# Recognition of an ABM domain protein by a nanobody

The target is an ABM domain-containing protein from Streptosporangiaceae, and the sequence may represent just one domain of it. Its binding site combines a largely hydrophobic helical surface, bordered by arginines, with an adjoining loop.

Target: MLAVIRYSVPEAQTDQYTTQAREILDLFASQDGFVRGQVSRSVDEPNLWALVSEWEGAGFYRRALSSARMVMYPLMTLMINEPSGYEQVYAKG

Starting nanobody: QVQLQESGGGLVQPGGSLRLSCAASGFTFSSYDMSWVRQAPEKGLEWVSTIDSERGSTYYKDSVKGRFTVSRDNAKNTLYLQMNSLKPEDAAQYYCARIEFDLGPGLKISIDLRGQGTQVTVSS

All structures and binding effects described here are computed, and none is measured. Numbering is sequential along each chain, not by an antibody scheme.

At the outset, binder Val37 and Leu45 meet target Thr77, while binder Trp47, Thr50 and Tyr59 gather around target Tyr73. Asp33 in the binder's CDR1 forms a salt bridge with target Arg69, and CDR3 spans both helices and loop. Each trial modifies the current lead, the best design so far.

## The tip of CDR3

In trial 1, introducing p.Pro105Val into the binder raises its predicted affinity. Neither residue touches the target steadily, and binder Phe101 loses contact with target Leu65, so the contacts do not explain the gain. Val105 is carried forward.

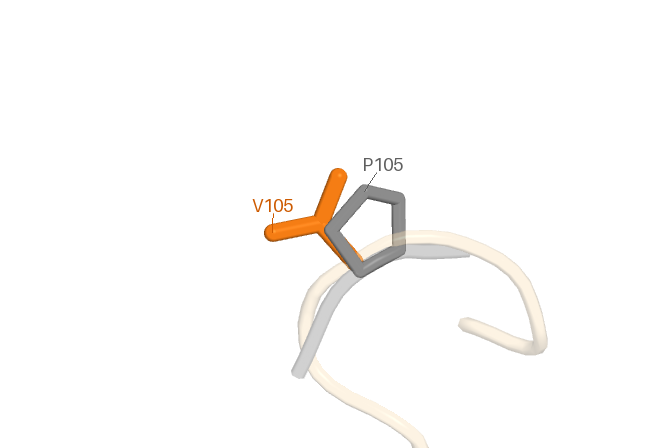
The p.Pro105Val site, with no target residue near enough to draw; close-ups show old side chains in gray, new ones in orange and target residues in blue. In every panel, a dashed line is a polar contact in that particular model; only those that persist from model to model count as bonds in the text.

When p.Gly104Asp and p.Lys108Pro go ahead in trial 2, the current lead is predicted to be far outperformed. Binder Lys108 had hydrogen-bonded to target Asn81 and rested against Glu82. Proline instead nestles among target Ile5, Leu65, Met72, Met79 and Ser84, while binder Asp104 makes a backbone hydrogen bond to target Arg62. A compact nonpolar ring plausibly suits this greasy patch, although the two effects cannot be separated. Both substitutions join the lead.

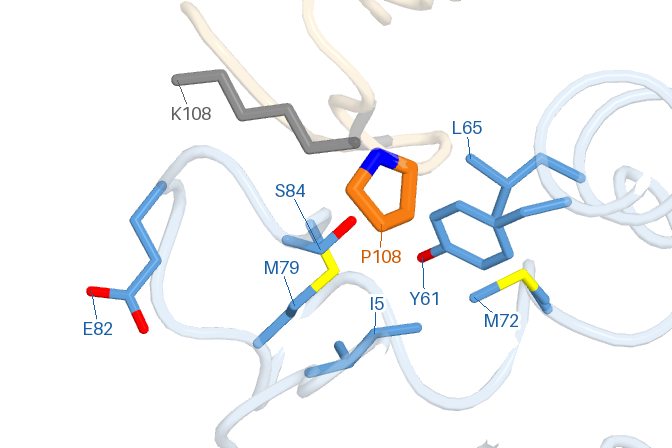
The p.Lys108Pro site among target Ile5, Tyr61, Leu65, Met72 and Met79.

## CDR3 beside target Arg62

With p.Tyr59Glu, p.Ile99Val, p.Leu103Asn and p.Ser110Ile introduced in trial 3, predicted affinity falls. Binder Asn103 keeps the backbone hydrogen bond to target Arg62 but gives up leucine's contact with Leu65, and binder Glu59 lacks tyrosine's contact with target Tyr73. Trading these hydrophobic surfaces for polar ones may contribute.

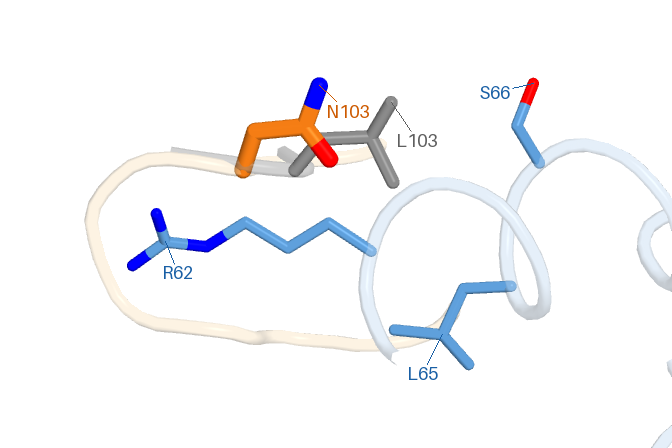
The p.Leu103Asn site beside target Arg62, Leu65 and Ser66.

Trial 4 sets p.Ser35Asp, p.Leu103Ile, p.Asp104Ser and p.Ile111Asn against the current lead, and modelled binding is judged far worse. No reliable bound arrangement emerges, so the new contacts are unknown. Binder Ile111 had lain against target Met76 and Thr77, with binder Ser35 grazing Met76. An amide and a charge may be poorly accommodated beside that methionine.

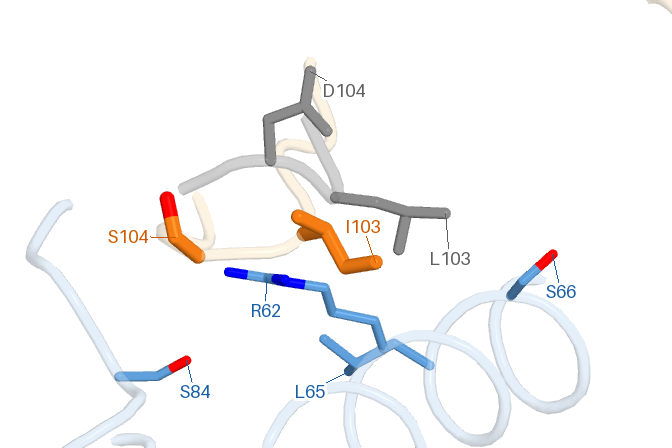
The p.Leu103Ile and p.Asp104Ser sites with target Arg62, Leu65, Ser66 and Ser84.

Under p.Asp33Tyr, p.Tyr59Val, p.Leu103Ala and p.Ser110Met in trial 5, interaction is expected to be disfavoured. Binder Tyr33 replaces the salt bridge to target Arg69 with a hydrogen bond, and the short Ala103 no longer reaches target Leu65. New packing by binder Met110 against target Met79 and Asn81 apparently does not compensate.

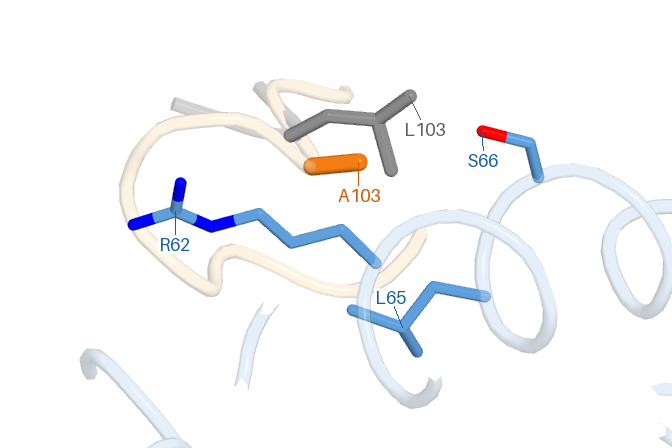
The p.Leu103Ala site facing target Arg62, Leu65 and Ser66.

For p.Asp104Thr and p.Val105Ser in trial 6, the takeaway is that predicted binding deteriorates. Binder position 104 loses its backbone hydrogen bond to target Arg62, and position 105 its glancing contact with target Pro83 and Ser84. Neither new residue engages steadily, suggesting a less secure loop tip.

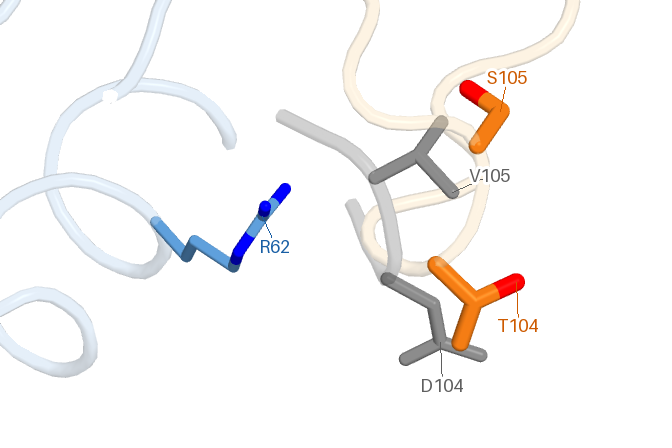
The p.Asp104Thr and p.Val105Ser sites near target Arg62.

## Around target Arg69 and Asn81

Introducing p.Asp33Tyr, p.Asp52Trp, p.Phe101Asp and p.Ser110Pro in trial 7 sharply lowers predicted affinity. The salt bridge to target Arg69 passes from binder position 33 to Asp101, which lacks phenylalanine's contacts with target Leu65 and Ser66. Binder Pro108 also parts from Leu65. Uncovering this leucine may outweigh the new contacts of binder Trp52 with target Arg69 and Tyr73.

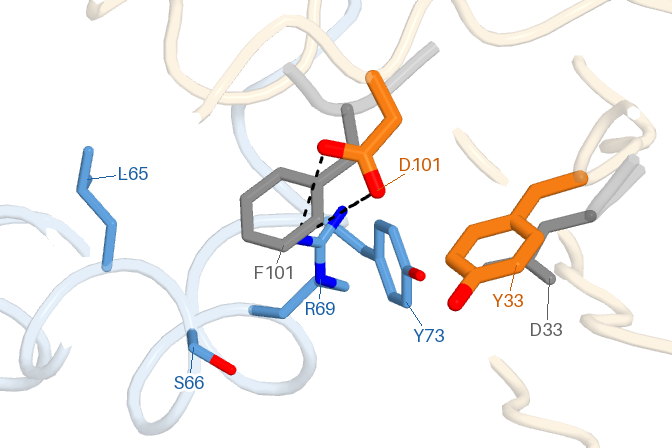
The p.Phe101Asp and p.Asp33Tyr sites with target Leu65, Ser66, Arg69 and Tyr73.

When p.Ser110Gly goes ahead alone in trial 8, the current lead remains the better predicted binder. Either residue only brushes target Met76, Met79 and Asn81, but binder Leu107 loses target Asn81 and binder Pro108 loses target Leu65. In this setting, glycine's flexibility may unsettle its neighbours.

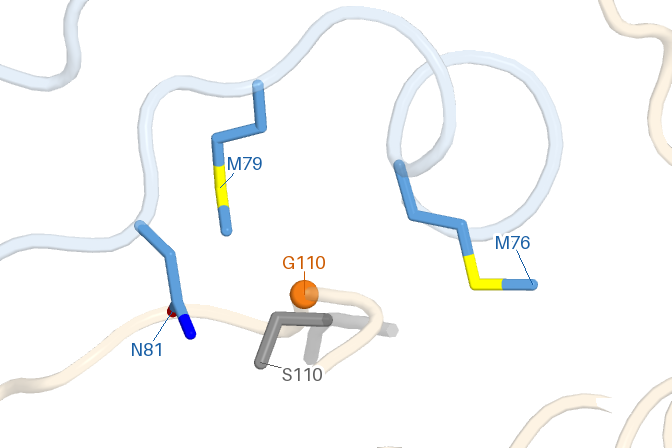
The p.Ser110Gly site near target Met76, Met79 and Asn81.

With p.Glu100Lys introduced in trial 9, computed affinity holds about steady. Neither side chain has a lasting target contact, which probably explains why the charge reversal is tolerated. The design from trial 2 remains the lead.

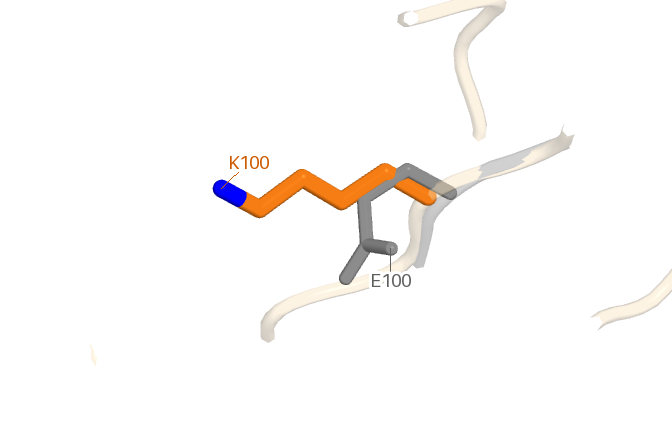
The p.Glu100Lys site, with no target residue close enough to draw.

Trial 10 compares p.Asp33Gly, p.Tyr59Leu, p.Phe101Val and p.Gly106Arg with the current lead, and predicted binding is far worse. Binder Arg106 retains glycine's backbone-to-backbone hydrogen bond with target Ser84 and adds contact with Pro83. However, the salt bridge to target Arg69 disappears, binder position 59 leaves target Tyr73, and positions 101 and 103 leave target Leu65. The cost is plausibly spread across the helical surface.

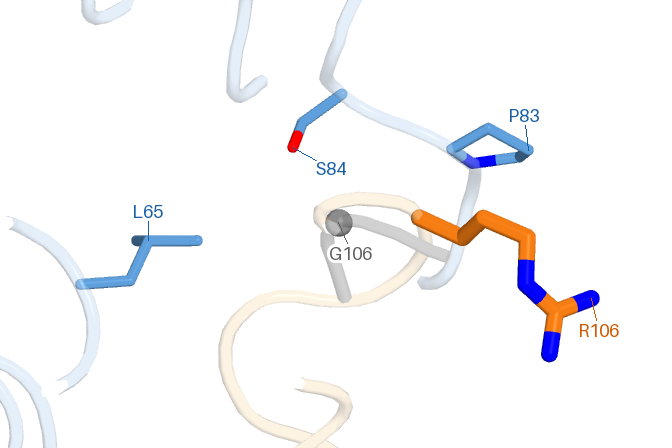
The p.Gly106Arg site with target Leu65, Pro83 and Ser84.

## The methionine-rich surface

Under p.Ile109Leu and p.Ser110Ile in trial 11, modelled interaction is strongly disfavoured. Binder Leu109 touches the same target residues as isoleucine (Arg69, Met72, Tyr73 and Met76), and Ile110 settles against target Asn81. Yet binder Ile111 loses both its packing with target Met76 and its backbone hydrogen bond to Asn81. Altered branching and bulk may displace this neighbour.

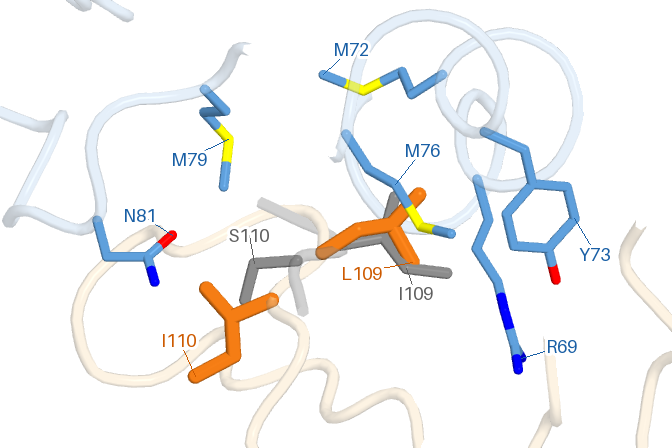
The p.Ile109Leu and p.Ser110Ile sites with target Arg69, Met72, Tyr73, Met76 and Asn81.

The upshot of p.Val105Pro and p.Pro108Arg in trial 12 is that predicted binding deteriorates greatly. Binder Pro105 gains a backbone hydrogen bond to target Arg62, but Arg108 abandons the patch around target Ile5, Leu65, Met72 and Met79 for Asn81. Lysine behaved similarly, suggesting that long charged side chains avoid this patch. The reversion at 105 may also cost something.

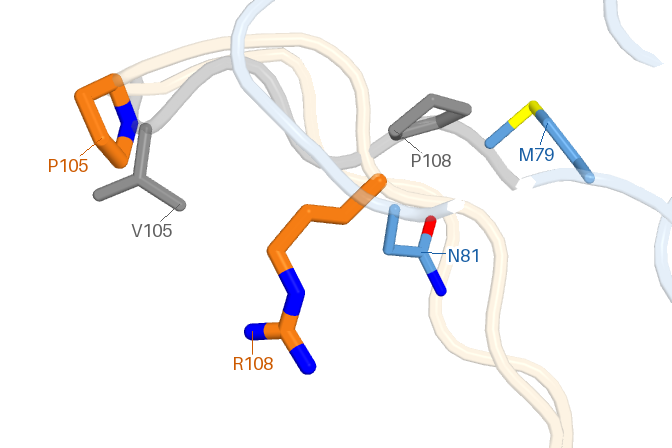
The p.Pro108Arg and p.Val105Pro sites with target Met79 and Asn81, the old binder overlaid on the new pose.

Introducing p.Asp33Pro, p.Thr50Ser, p.Phe101Met and p.Ile111Leu in trial 13 greatly lowers expected affinity. Binder Pro33 cannot form the salt bridge to target Arg69, and Met101 misses target Ser66. Binder Leu111 preserves packing against target Met76 and Thr77 but loses the backbone hydrogen bond to Asn81. No single substitution can be blamed.

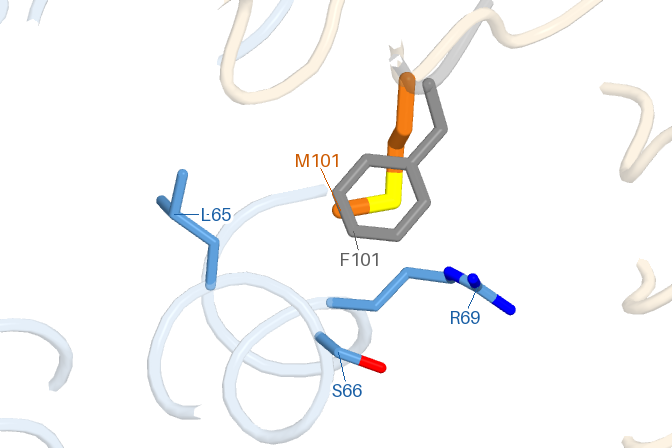
The p.Phe101Met site beside target Leu65, Ser66 and Arg69.

When p.Asp33Phe, p.Ile99Phe, p.Phe101Tyr and p.Ile109Phe go ahead in trial 14, the current lead is predicted to remain much the better binder. Binder Phe109 exchanges target Tyr73 and Met76 for Met79, while binder Tyr101 hydrogen-bonds to target Arg69 but leaves Leu65 and Ser66. The salt bridge and the backbone bond from binder Ile111 vanish again. The added aromatic bulk may crowd the interface.

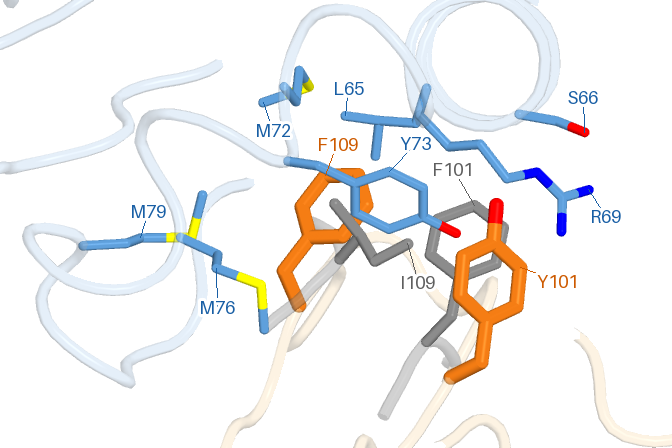
The p.Ile109Phe and p.Phe101Tyr sites with target Leu65, Arg69, Tyr73, Met76 and Met79.

With p.Leu103Thr and p.Pro108Leu introduced in trial 15, predicted affinity falls steeply. Binder Thr103 keeps leucine's contacts, and Leu108 keeps proline's except for target Met72. However, backbone hydrogen bonds break between binder Gly106 and target Ser84 and between binder Ile111 and target Asn81. Proline may therefore supply loop shape as well as hydrophobic surface.

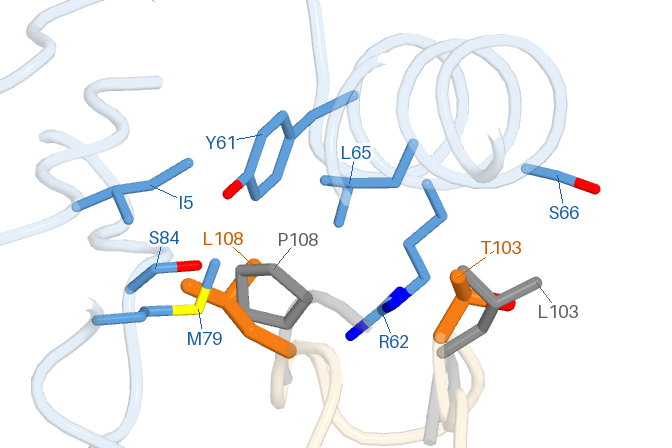
The p.Pro108Leu and p.Leu103Thr sites with target Ile5, Arg62, Leu65, Met79 and Ser84.

## The flanks of CDR3 and the CDR2 face

Trial 16 weighs p.Glu100Lys, p.Phe101Met, p.Ile109Gly and p.Ser110Gly against the current lead, and predicted binding is better. The binder shifts its pose. Met101 and Gly109 largely surrender their predecessors' helical contacts, while Lys100 now touches target Asn81 and Gly110 makes a backbone hydrogen bond to it. Binder Leu103 moves from target Arg62 and Leu65 to Asn81 and Glu82. Binder Leu107 now covers target Ile5, Leu65 and Met79, with binder Pro108 against target Arg69 and Met72.

Adjacent glycines may permit this rearrangement. Since p.Ser110Gly alone was unfavourable and p.Glu100Lys neutral, any benefit from either seems to depend on context. All four substitutions are carried forward.

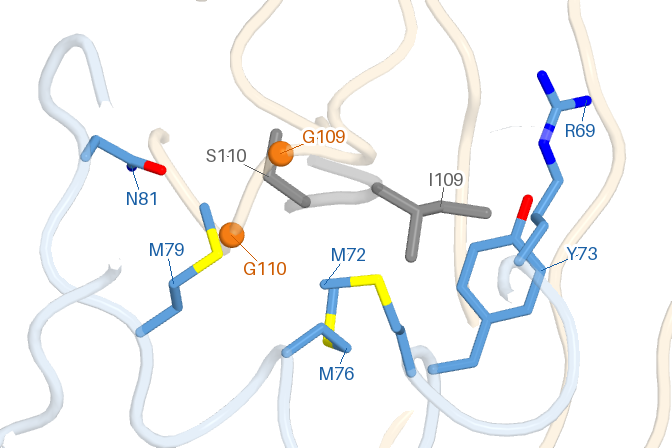
The p.Ile109Gly and p.Ser110Gly sites with target Arg69, Met72, Met76, Met79 and Asn81.

Under p.Pro108Ser and p.Ile111Val in trial 17, interaction is predicted to be strongly disfavoured. The pose changes, and binder Ser108 leaves target Arg69 and Met72 to skim the target loop. Binder Val111 keeps target Thr77 but loses Met76 and the backbone bond to Asn81. Both substitutions remove nonpolar surface that may hold CDR3 in place.

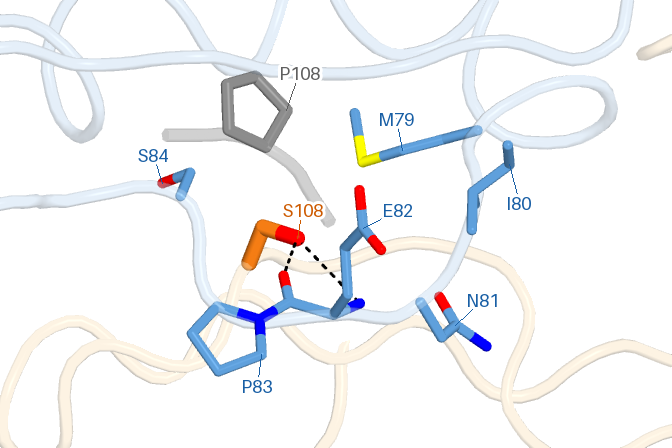
The p.Pro108Ser site along target Met79 to Ser84, the old binder overlaid on the new pose.

For p.Ser35Ala, p.Thr50Val, p.Tyr59Met and p.Leu103Thr in trial 18, the takeaway is a large deterioration in modelled binding. As the binder shifts, Thr103 leaves target Asn81 and Glu82 for Arg62, Leu65 and Ser66. Binder Met59 loses target Arg69 and Tyr73, and binder Trp47 loses target Met70, Tyr73 and Met76. New methionine contacts by binder Ala35 and Val50 seem a poor exchange for this aromatic packing.

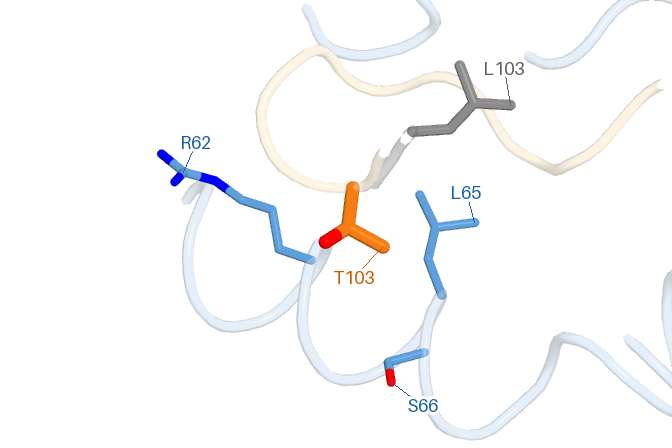
The p.Leu103Thr site with target Arg62, Leu65 and Ser66, the old binder overlaid on the new pose.

Introducing p.Tyr59Ile and p.Leu107Val in trial 19 sharply lowers predicted affinity. The pose moves again: binder Ile59 keeps target Met70 and Tyr73 but loses Arg69, while binder Val107 withdraws from target Ile5, Leu65 and Met79 and merely grazes Asn81 and Glu82. Valine may be too short for the hydrophobic patch, though its effect is not isolated.

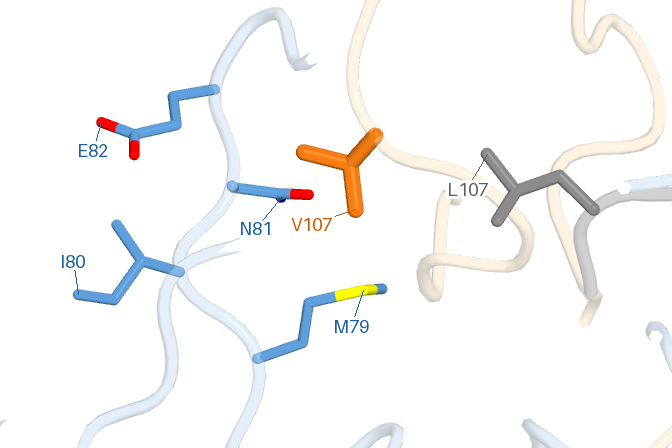
The p.Leu107Val site along target Met79 to Glu82, the old binder overlaid on the new pose.

## The assembled interface

The best design overall comes from trial 16 and is predicted to bind far better than the starting nanobody. It carries p.Glu100Lys, p.Phe101Met, p.Gly104Asp, p.Pro105Val, p.Lys108Pro, p.Ile109Gly and p.Ser110Gly.

Final nanobody: QVQLQESGGGLVQPGGSLRLSCAASGFTFSSYDMSWVRQAPEKGLEWVSTIDSERGSTYYKDSVKGRFTVSRDNAKNTLYLQMNSLKPEDAAQYYCARIKMDLDVGLPGGIDLRGQGTQVTVSS

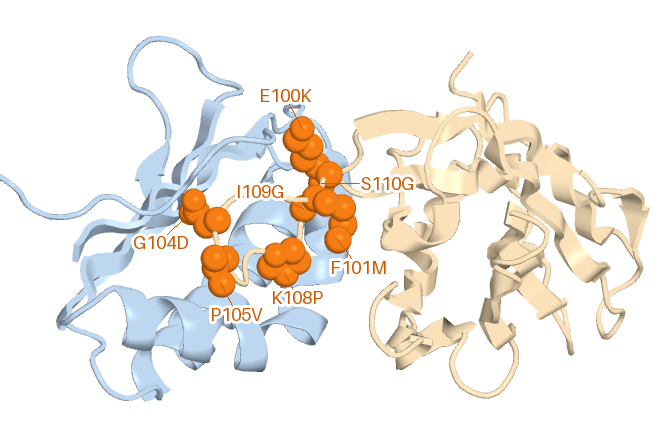
The final complex, with the target in pale blue, the binder in pale orange and side chains that differ from the start as orange spheres.

The predictions favour a binder with aromatic Trp47 and Tyr59 over target Met70 and Tyr73, and aliphatic Val37, Leu45, Ile99 and Ile111 around target Met76 and Thr77. In CDR3, they favour leucine at 107 for the patch around target Ile5, a rigid nonpolar proline at 108 and valine over proline at 105. The target loop takes hydrogen bonds: binder Asp104 engages target Ser84 and Gly85, and the backbone at binder positions 110 and 111 engages target Asn81. Glycines at 109 and 110 are favoured as part of the combination with Lys100 and Met101.

The predictions disfavour designs that replace binder Tyr59, Pro108 or Ile111, even conservatively, shorten Leu103 or Leu107, or introduce Gly110 alone. Most of this evidence comes from combined substitutions, so it speaks more firmly for preserving the packing and backbone bonds together than for any single side chain.